User: The target is a bacterial DUF6924 domain-containing protein: MPRIGDTEQAVVLRTDFSDEACWRSVRAEVLAETVDGFRAYVDVIEDPAFDGLGTDEVLAAVGDDYRWGYLVVGDRVTMTEAEHPFLVLDLLHERGRSFRALPREIQSIENNLSIANMDFSEFADSASPDGVFRGFE
The starting design is an 86-residue minibinder: MSKAERGLYTDRLIQLRHSLESEEAEEYLDLMWDLNLGEEEIPQEELEEKYEKYEKIAEEVKDDPLPYLGAEVVLEKIEEKMEEQQ

Predicted complex (target, then binder):
Amino acid sequence: MPRIGDTEQAVVLRTDFSDEACWRSVRAEVLAETVDGFRAYVDVIEDPAFDGLGTDEVLAAVGDDYRWGYLVVGDRVTMTEAEHPFLVLDLLHERGRSFRALPREIQSIENNLSIANMDFSEFADSASPDGVFRGFE
Amino acid sequence: MSKAERGLYTDRLIQLRHSLESEEAEEYLDLMWDLNLGEEEIPQEELEEKYEKYEKIAEEVKDDPLPYLGAEVVLEKIEEKMEEQQ
Repeated sequence: MPRIGDTEQAVVLRTDFSDEACWRSVRAEVLAETVDGFRAYVDVIEDPAFDGLGTDEVLAAVGDDYRWGYLVVGDRVTMTEAEHPFLVLDLLHERGRSFRALPREIQSIENNLSIANMDFSEFADSASPDGVFRGFE
Repeated sequence: MSKAERGLYTDRLIQLRHSLESEEAEEYLDLMWDLNLGEEEIPQEELEEKYEKYEKIAEEVKDDPLPYLGAEVVLEKIEEKMEEQQ
């Protein structure tokens, strides 16, 4: 079982390795700086040992020394759906609760959750009816 | 403050985080967790001490707009906590 340990920044985990071109594109979008100079401060884990892990297995892979209250996952859904939504998992309040988020929205999610300025539920409750967070209205 | 307005303030707080050395950044994250998620009262003397610290940090970074704005948000959050506890 692969493991996610004590990382310097919150993690974006790759769990689908079927499409390298798609992954490079969405990864670049996640890491991109906004017009105003803000960016997501994340450690991207691309270890093939995580390939194909589902949510329960990912949650089990998170070590007790992981200090961020959430985890972002680029999985099969991210690779195959047109909008490439990332999975965002709660680790702090309702462990295993999730929502999806567009790659461009990871920046504000990381910036707010990493310093506890907002709660996971504020993003999750603001997702569109299809479960995808596309920004605050 | 709306959810969107809090999000905008968070971006400045992250830029301040990255301007601090490791030990100061760790203390900064602890403070922000206490201010935003902590349930217990923080002694007023401790809040006054933190306020002075972030006034000094704001002065040190005043020519760098993003960290400066982050320091101002921290000062506002400390003041709000002081008022809530009175």
What is the site like?

Reply: It includes the target's helical residues E110, N111, S114 and I115, and loop residues such as E8, F38, Y41, R67, W68, A116 and N117. All structures and binding changes here are computed, not measured. The starting design has no reliable pose, and each step edits the best design so far.

User: Is W33R, in the binder's second helix, expected to keep, gain or lose binding?

Reply: Likely to gain it, so the edit stays. R33 lies against target W68 and hydrogen-bonds to the S114 backbone, which may anchor the binder despite the positive R67 nearby.

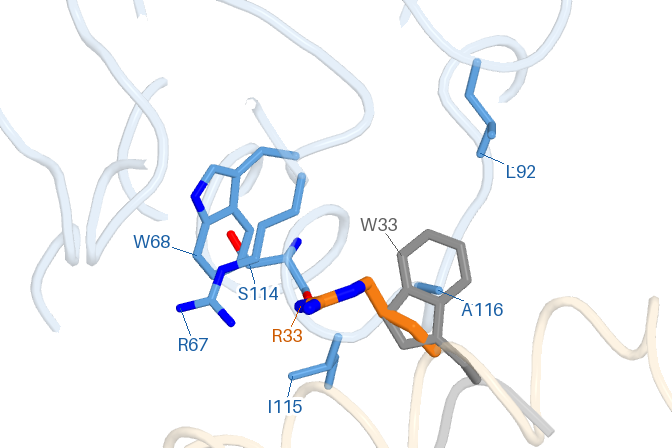
W33R near target R67, W68 and S114, with the old side chain gray, the new one orange and target residues blue. In every panel, a dashed line is a polar contact in that particular model; only those that persist from model to model count as bonds in the text.

User: Q15, in the first helix, rests on target F38. Would Q15A be a step backward?

Reply: No, a predicted step forward, and it is kept. Alanine only grazes F38, while binder T10 and L13 change contacts. None of this clearly explains the gain.

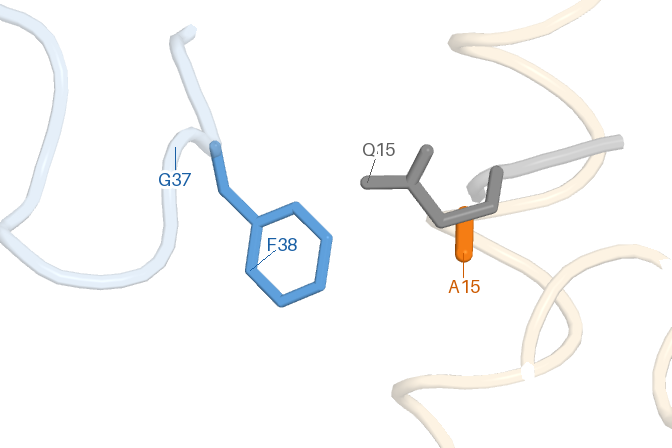
Q15A beside target G37 and F38.

User: M32, in the second helix, touches target I115. Good or bad for binding: M32V?

Reply: Very bad, by prediction. No reliable pose remains; perhaps the shorter, branched valine supports I115 too little in this design.

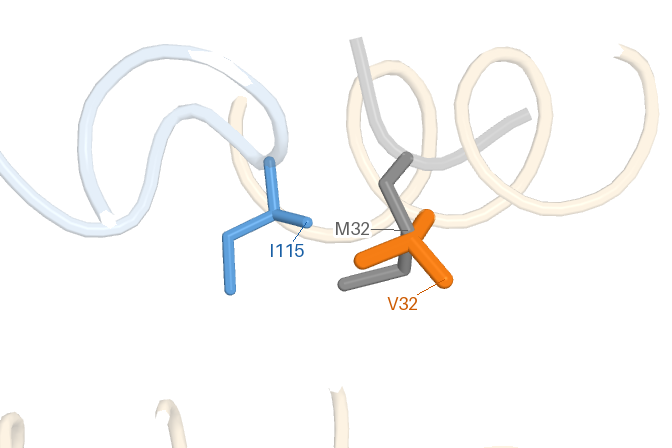
M32V beside target I115.

User: Further along, L37 meets target A116. Would you expect L37E to help engagement?

Reply: No, it is predicted to hinder it. Glutamate still reaches A116 but sits near target D119, which probably repels it.

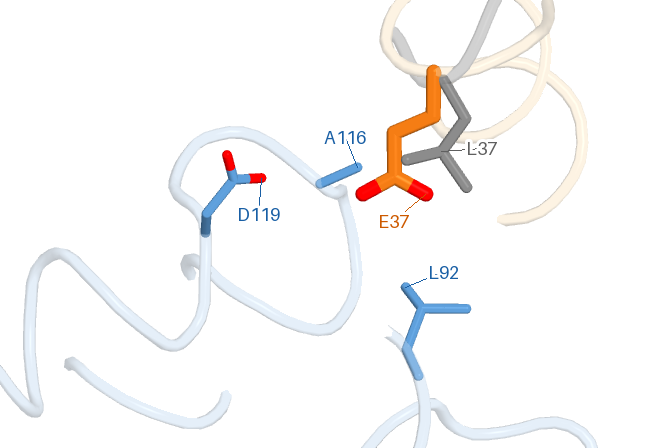
L37E near target A116 and D119.

User: First-helix R17 lies against target Y41 and forms a salt bridge with E110. I'm deciding whether to order R17I. Better or worse?

Reply: Far worse; predicted binding drops. The model cannot place the binder, plausibly because isoleucine has no charge to pair with E110.

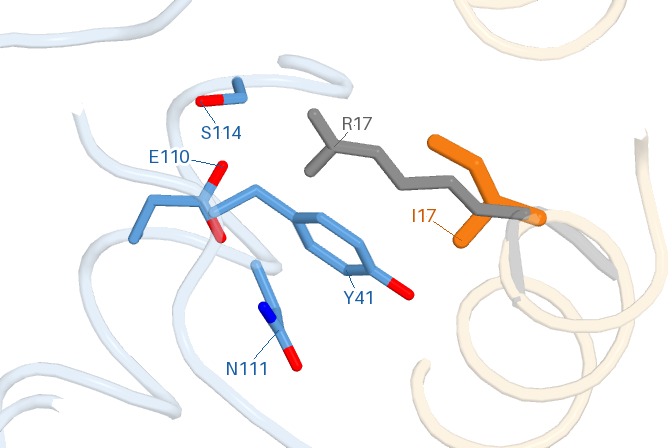
R17I overlaid on the earlier pose, near target Y41 and E110.

User: Second-helix L29 contacts target W68 and I115. Would L29R bind more weakly or more strongly?

Reply: Much more strongly, the model predicts, so it joins W33R and Q15A. Arginine keeps both contacts and hydrogen-bonds to the target's E8 backbone, while binder R33 gains contact with I115. Its long stem apparently replaces leucine while its tip adds a bond, outweighing the nearness of target R67.

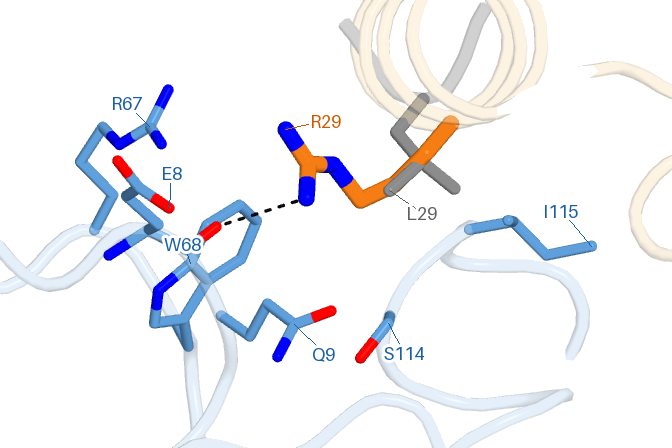
L29R among target E8, R67, W68 and I115.

User: In the first helix, R6 grazes target M118 and E122, and Y9 brushes N117. Is combining R6T and Y9F with R29W, which replaces that new arginine, expected to keep, gain or lose binding?

Reply: Likely to lose a great deal, leaving no dependable pose. Losing R29's hydrogen bond could contribute, but the three edits cannot be separated.

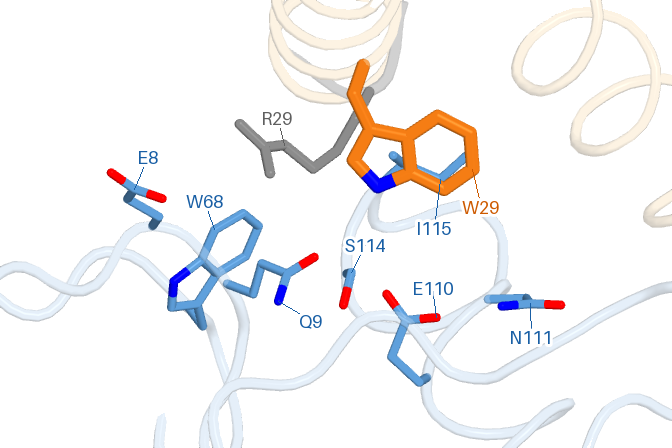
R29W among target E8, W68 and I115.

User: First-helix L8 has no lasting target contact. Would L8K be a step backward?

Reply: Yes, predicted binding worsens sharply. Lysine makes no lasting contact either, yet the pose shifts: binder T10 leaves target M118, and R29 loses its bond to E8. The effect seems indirect, perhaps through the binder's own packing.

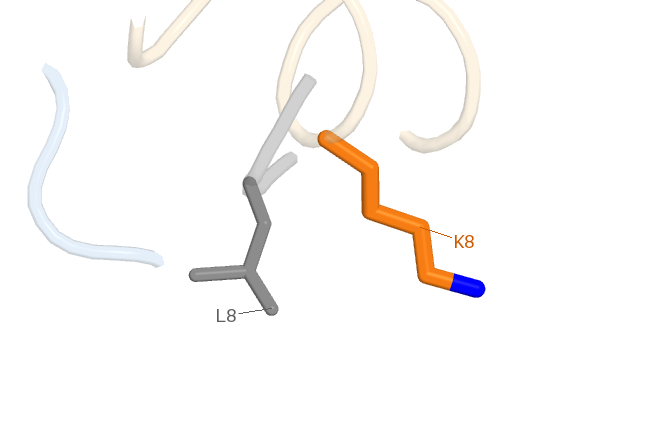
L8K, with the old binder overlaid on the new pose.

User: In the same helix, H18 nestles against target F38 and Y41 and hydrogen-bonds to the R39 backbone. Good or bad: H18W?

Reply: Very bad in the model, with no convincing pose. Tryptophan may be too large to fit there and keep that bond.

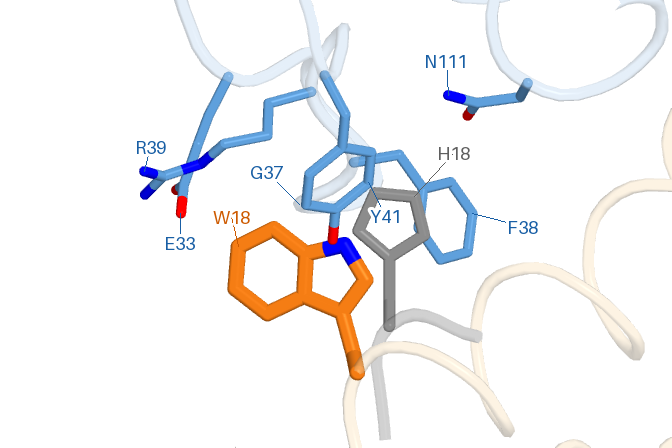
H18W among target F38, R39 and Y41.

User: R33 now bonds to the target's R67 backbone and touches W68, S114 and I115. Would you expect R33L to help?

Reply: No, it is expected to hinder engagement severely. Leucine touches only I115 and A116, and probably lacks the reach and polar tip that serve here.

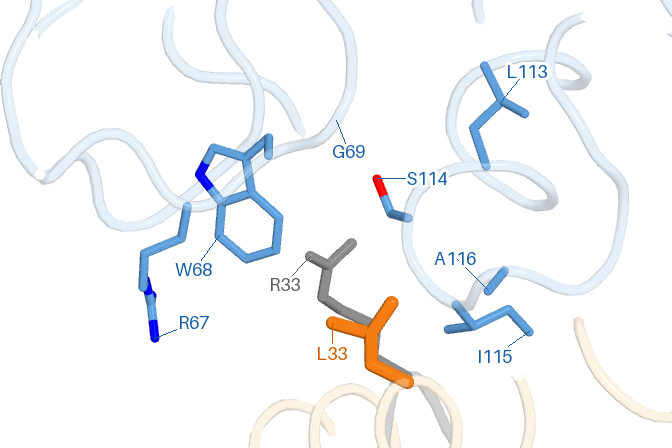
R33L near target R67, W68, I115 and A116.

User: Second-helix N36 rests on target A116 and hydrogen-bonds to the backbones of I115 and A116. If I order N36I, is it better or worse?

Reply: Far worse; computed binding drops. Isoleucine still touches A116, but its side chain cannot hydrogen-bond, which suggests those bonds are what matters.

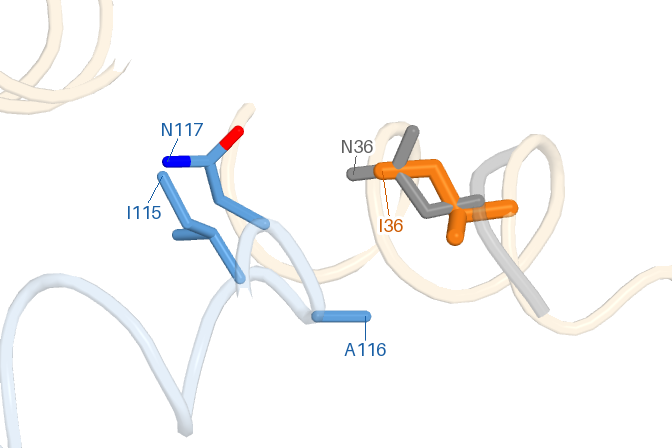
N36I beside target I115, A116 and N117.

User: Back at R17, the partner of target Y41 and E110, would R17E bind more weakly or more strongly?

Reply: Much more weakly, by prediction, with no trustworthy pose. The reversed charge probably turns attraction to E110 into repulsion.

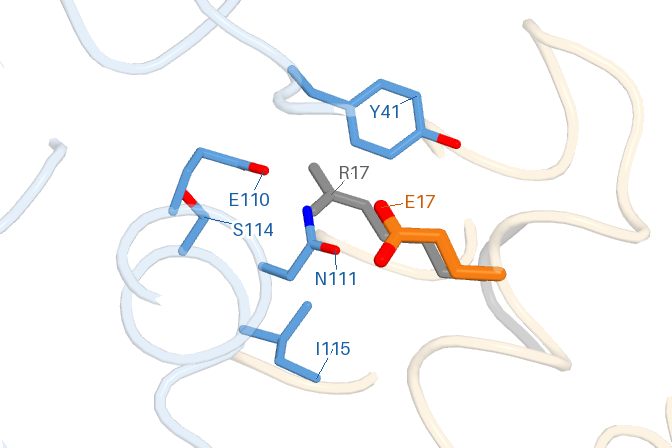
R17E near target Y41 and E110.

User: R29 spans target W68, I115 and the E8 backbone. Is R29K expected to keep, gain or lose binding?

Reply: Likely to lose much of it, along with a reliable pose. Charge alone seems insufficient: lysine may match neither arginine's hydrogen-bond geometry nor leucine's nonpolar packing.

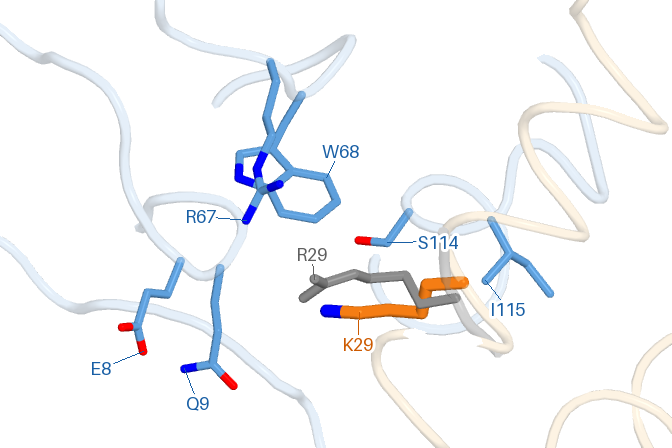
R29K among target E8, W68 and I115.

User: Would H18Y be a step backward, given histidine's contacts with target F38, R39 and Y41?

Reply: Yes, modelled binding worsens greatly. Tyrosine trades those contacts for target G37, while binder R6 settles against M118. As with tryptophan, the larger ring apparently fits poorly.

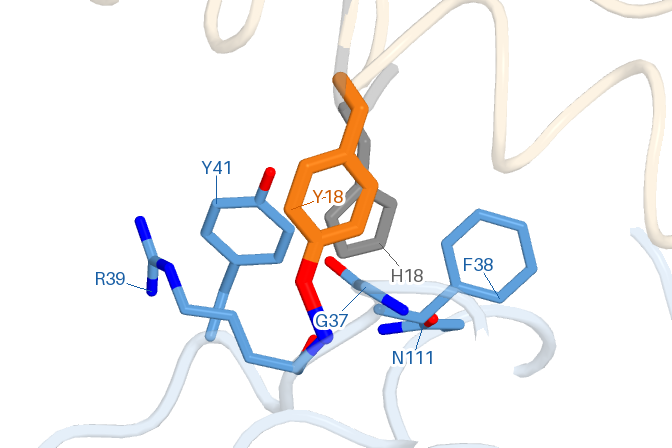
H18Y near target G37, F38, R39 and Y41.

User: Good or bad: R33Y, replacing the arginine that meets target R67, W68, S114 and I115?

Reply: Neither; predicted binding is about level, so R33 stays. Tyrosine lies on I115 and A116. Binder L13 and R29 gain contacts while T10, N36 and L37 lose some, so the changes may cancel.

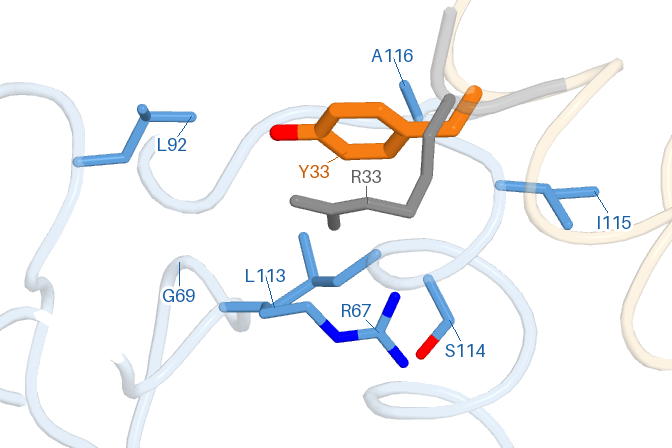
R33Y near target R67, I115 and A116.

User: First-helix G7 has no lasting target contact, second-helix E26 sits near the like-charged target E8, and M32 touches I115. Would you expect G7R, E26K and M32V together to help?

Reply: Yes, they are predicted to help, and all are kept. K26 lies against E8 and forms a salt bridge, V32 touches I115, and R7 finds no steady partner. Binder T10 gains a backbone hydrogen bond to target N117, while R33 loses its R67 bond and S114 contact. Turning repulsion into attraction at E8 is a plausible reason, but no variant isolates it. M32V, very harmful alone in an earlier design, is accommodated here.

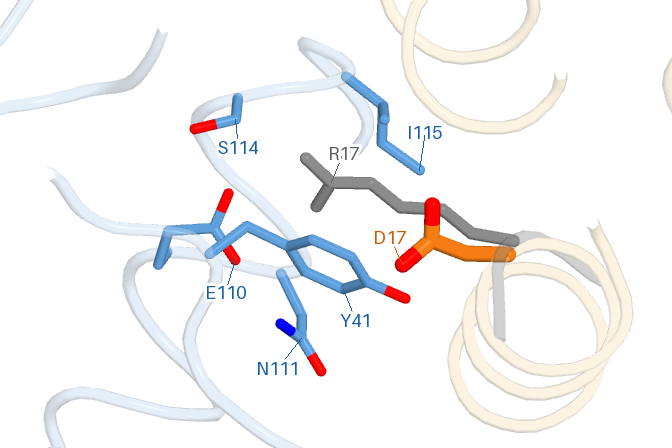

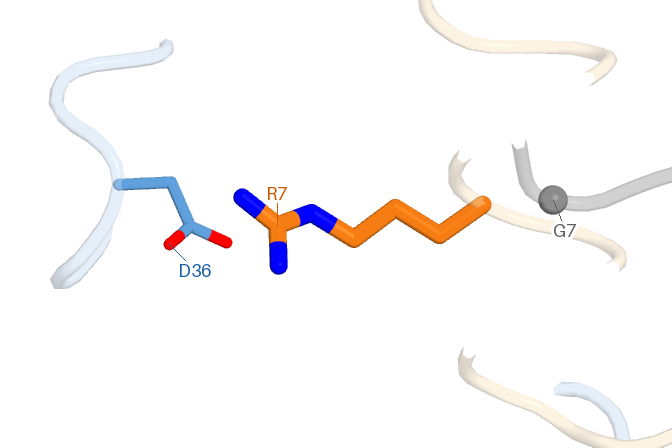

G7R near target D36.

User: Which design comes out best overall?

Reply: The one carrying G7R, Q15A, E26K, L29R, M32V and W33R, predicted to bind far better than the start: MSKAERRLYTDRLIALRHSLESEEAKEYRDLVRDLNLGEEEIPQEELEEKYEKYEKIAEEVKDDPLPYLGAEVVLEKIEEKMEEQQ

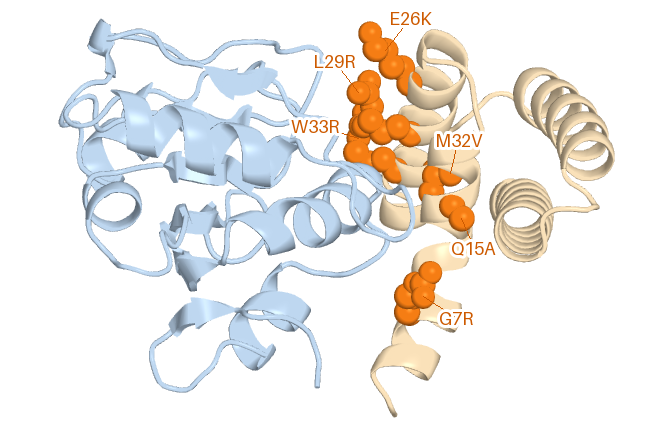
The whole final complex, with the target pale blue, the binder pale orange and side chains that differ from the start as orange spheres.

User: What does this target want from a binder?

Reply: On the binder's first helix, the predictions favor R17 to pair with target E110, and the compact H18 to fit against F38 and Y41 while bonding to the R39 backbone. Binder I14 and a small A15 add nonpolar contact with F38.

On the second helix, they favor side chains that both pack and hydrogen-bond: R29 across target W68 and I115 to the E8 backbone, and N36 at I115 and A116. Position 33 does about equally well with arginine or tyrosine. Binder L37 covers A116, and K26 complements E8, though its own contribution is uncertain.

The predictions argue against acids facing target E110 or D119, larger rings at binder position 18, lysine at 8 or 29, and branched nonpolar replacements at 17, 33 or 36.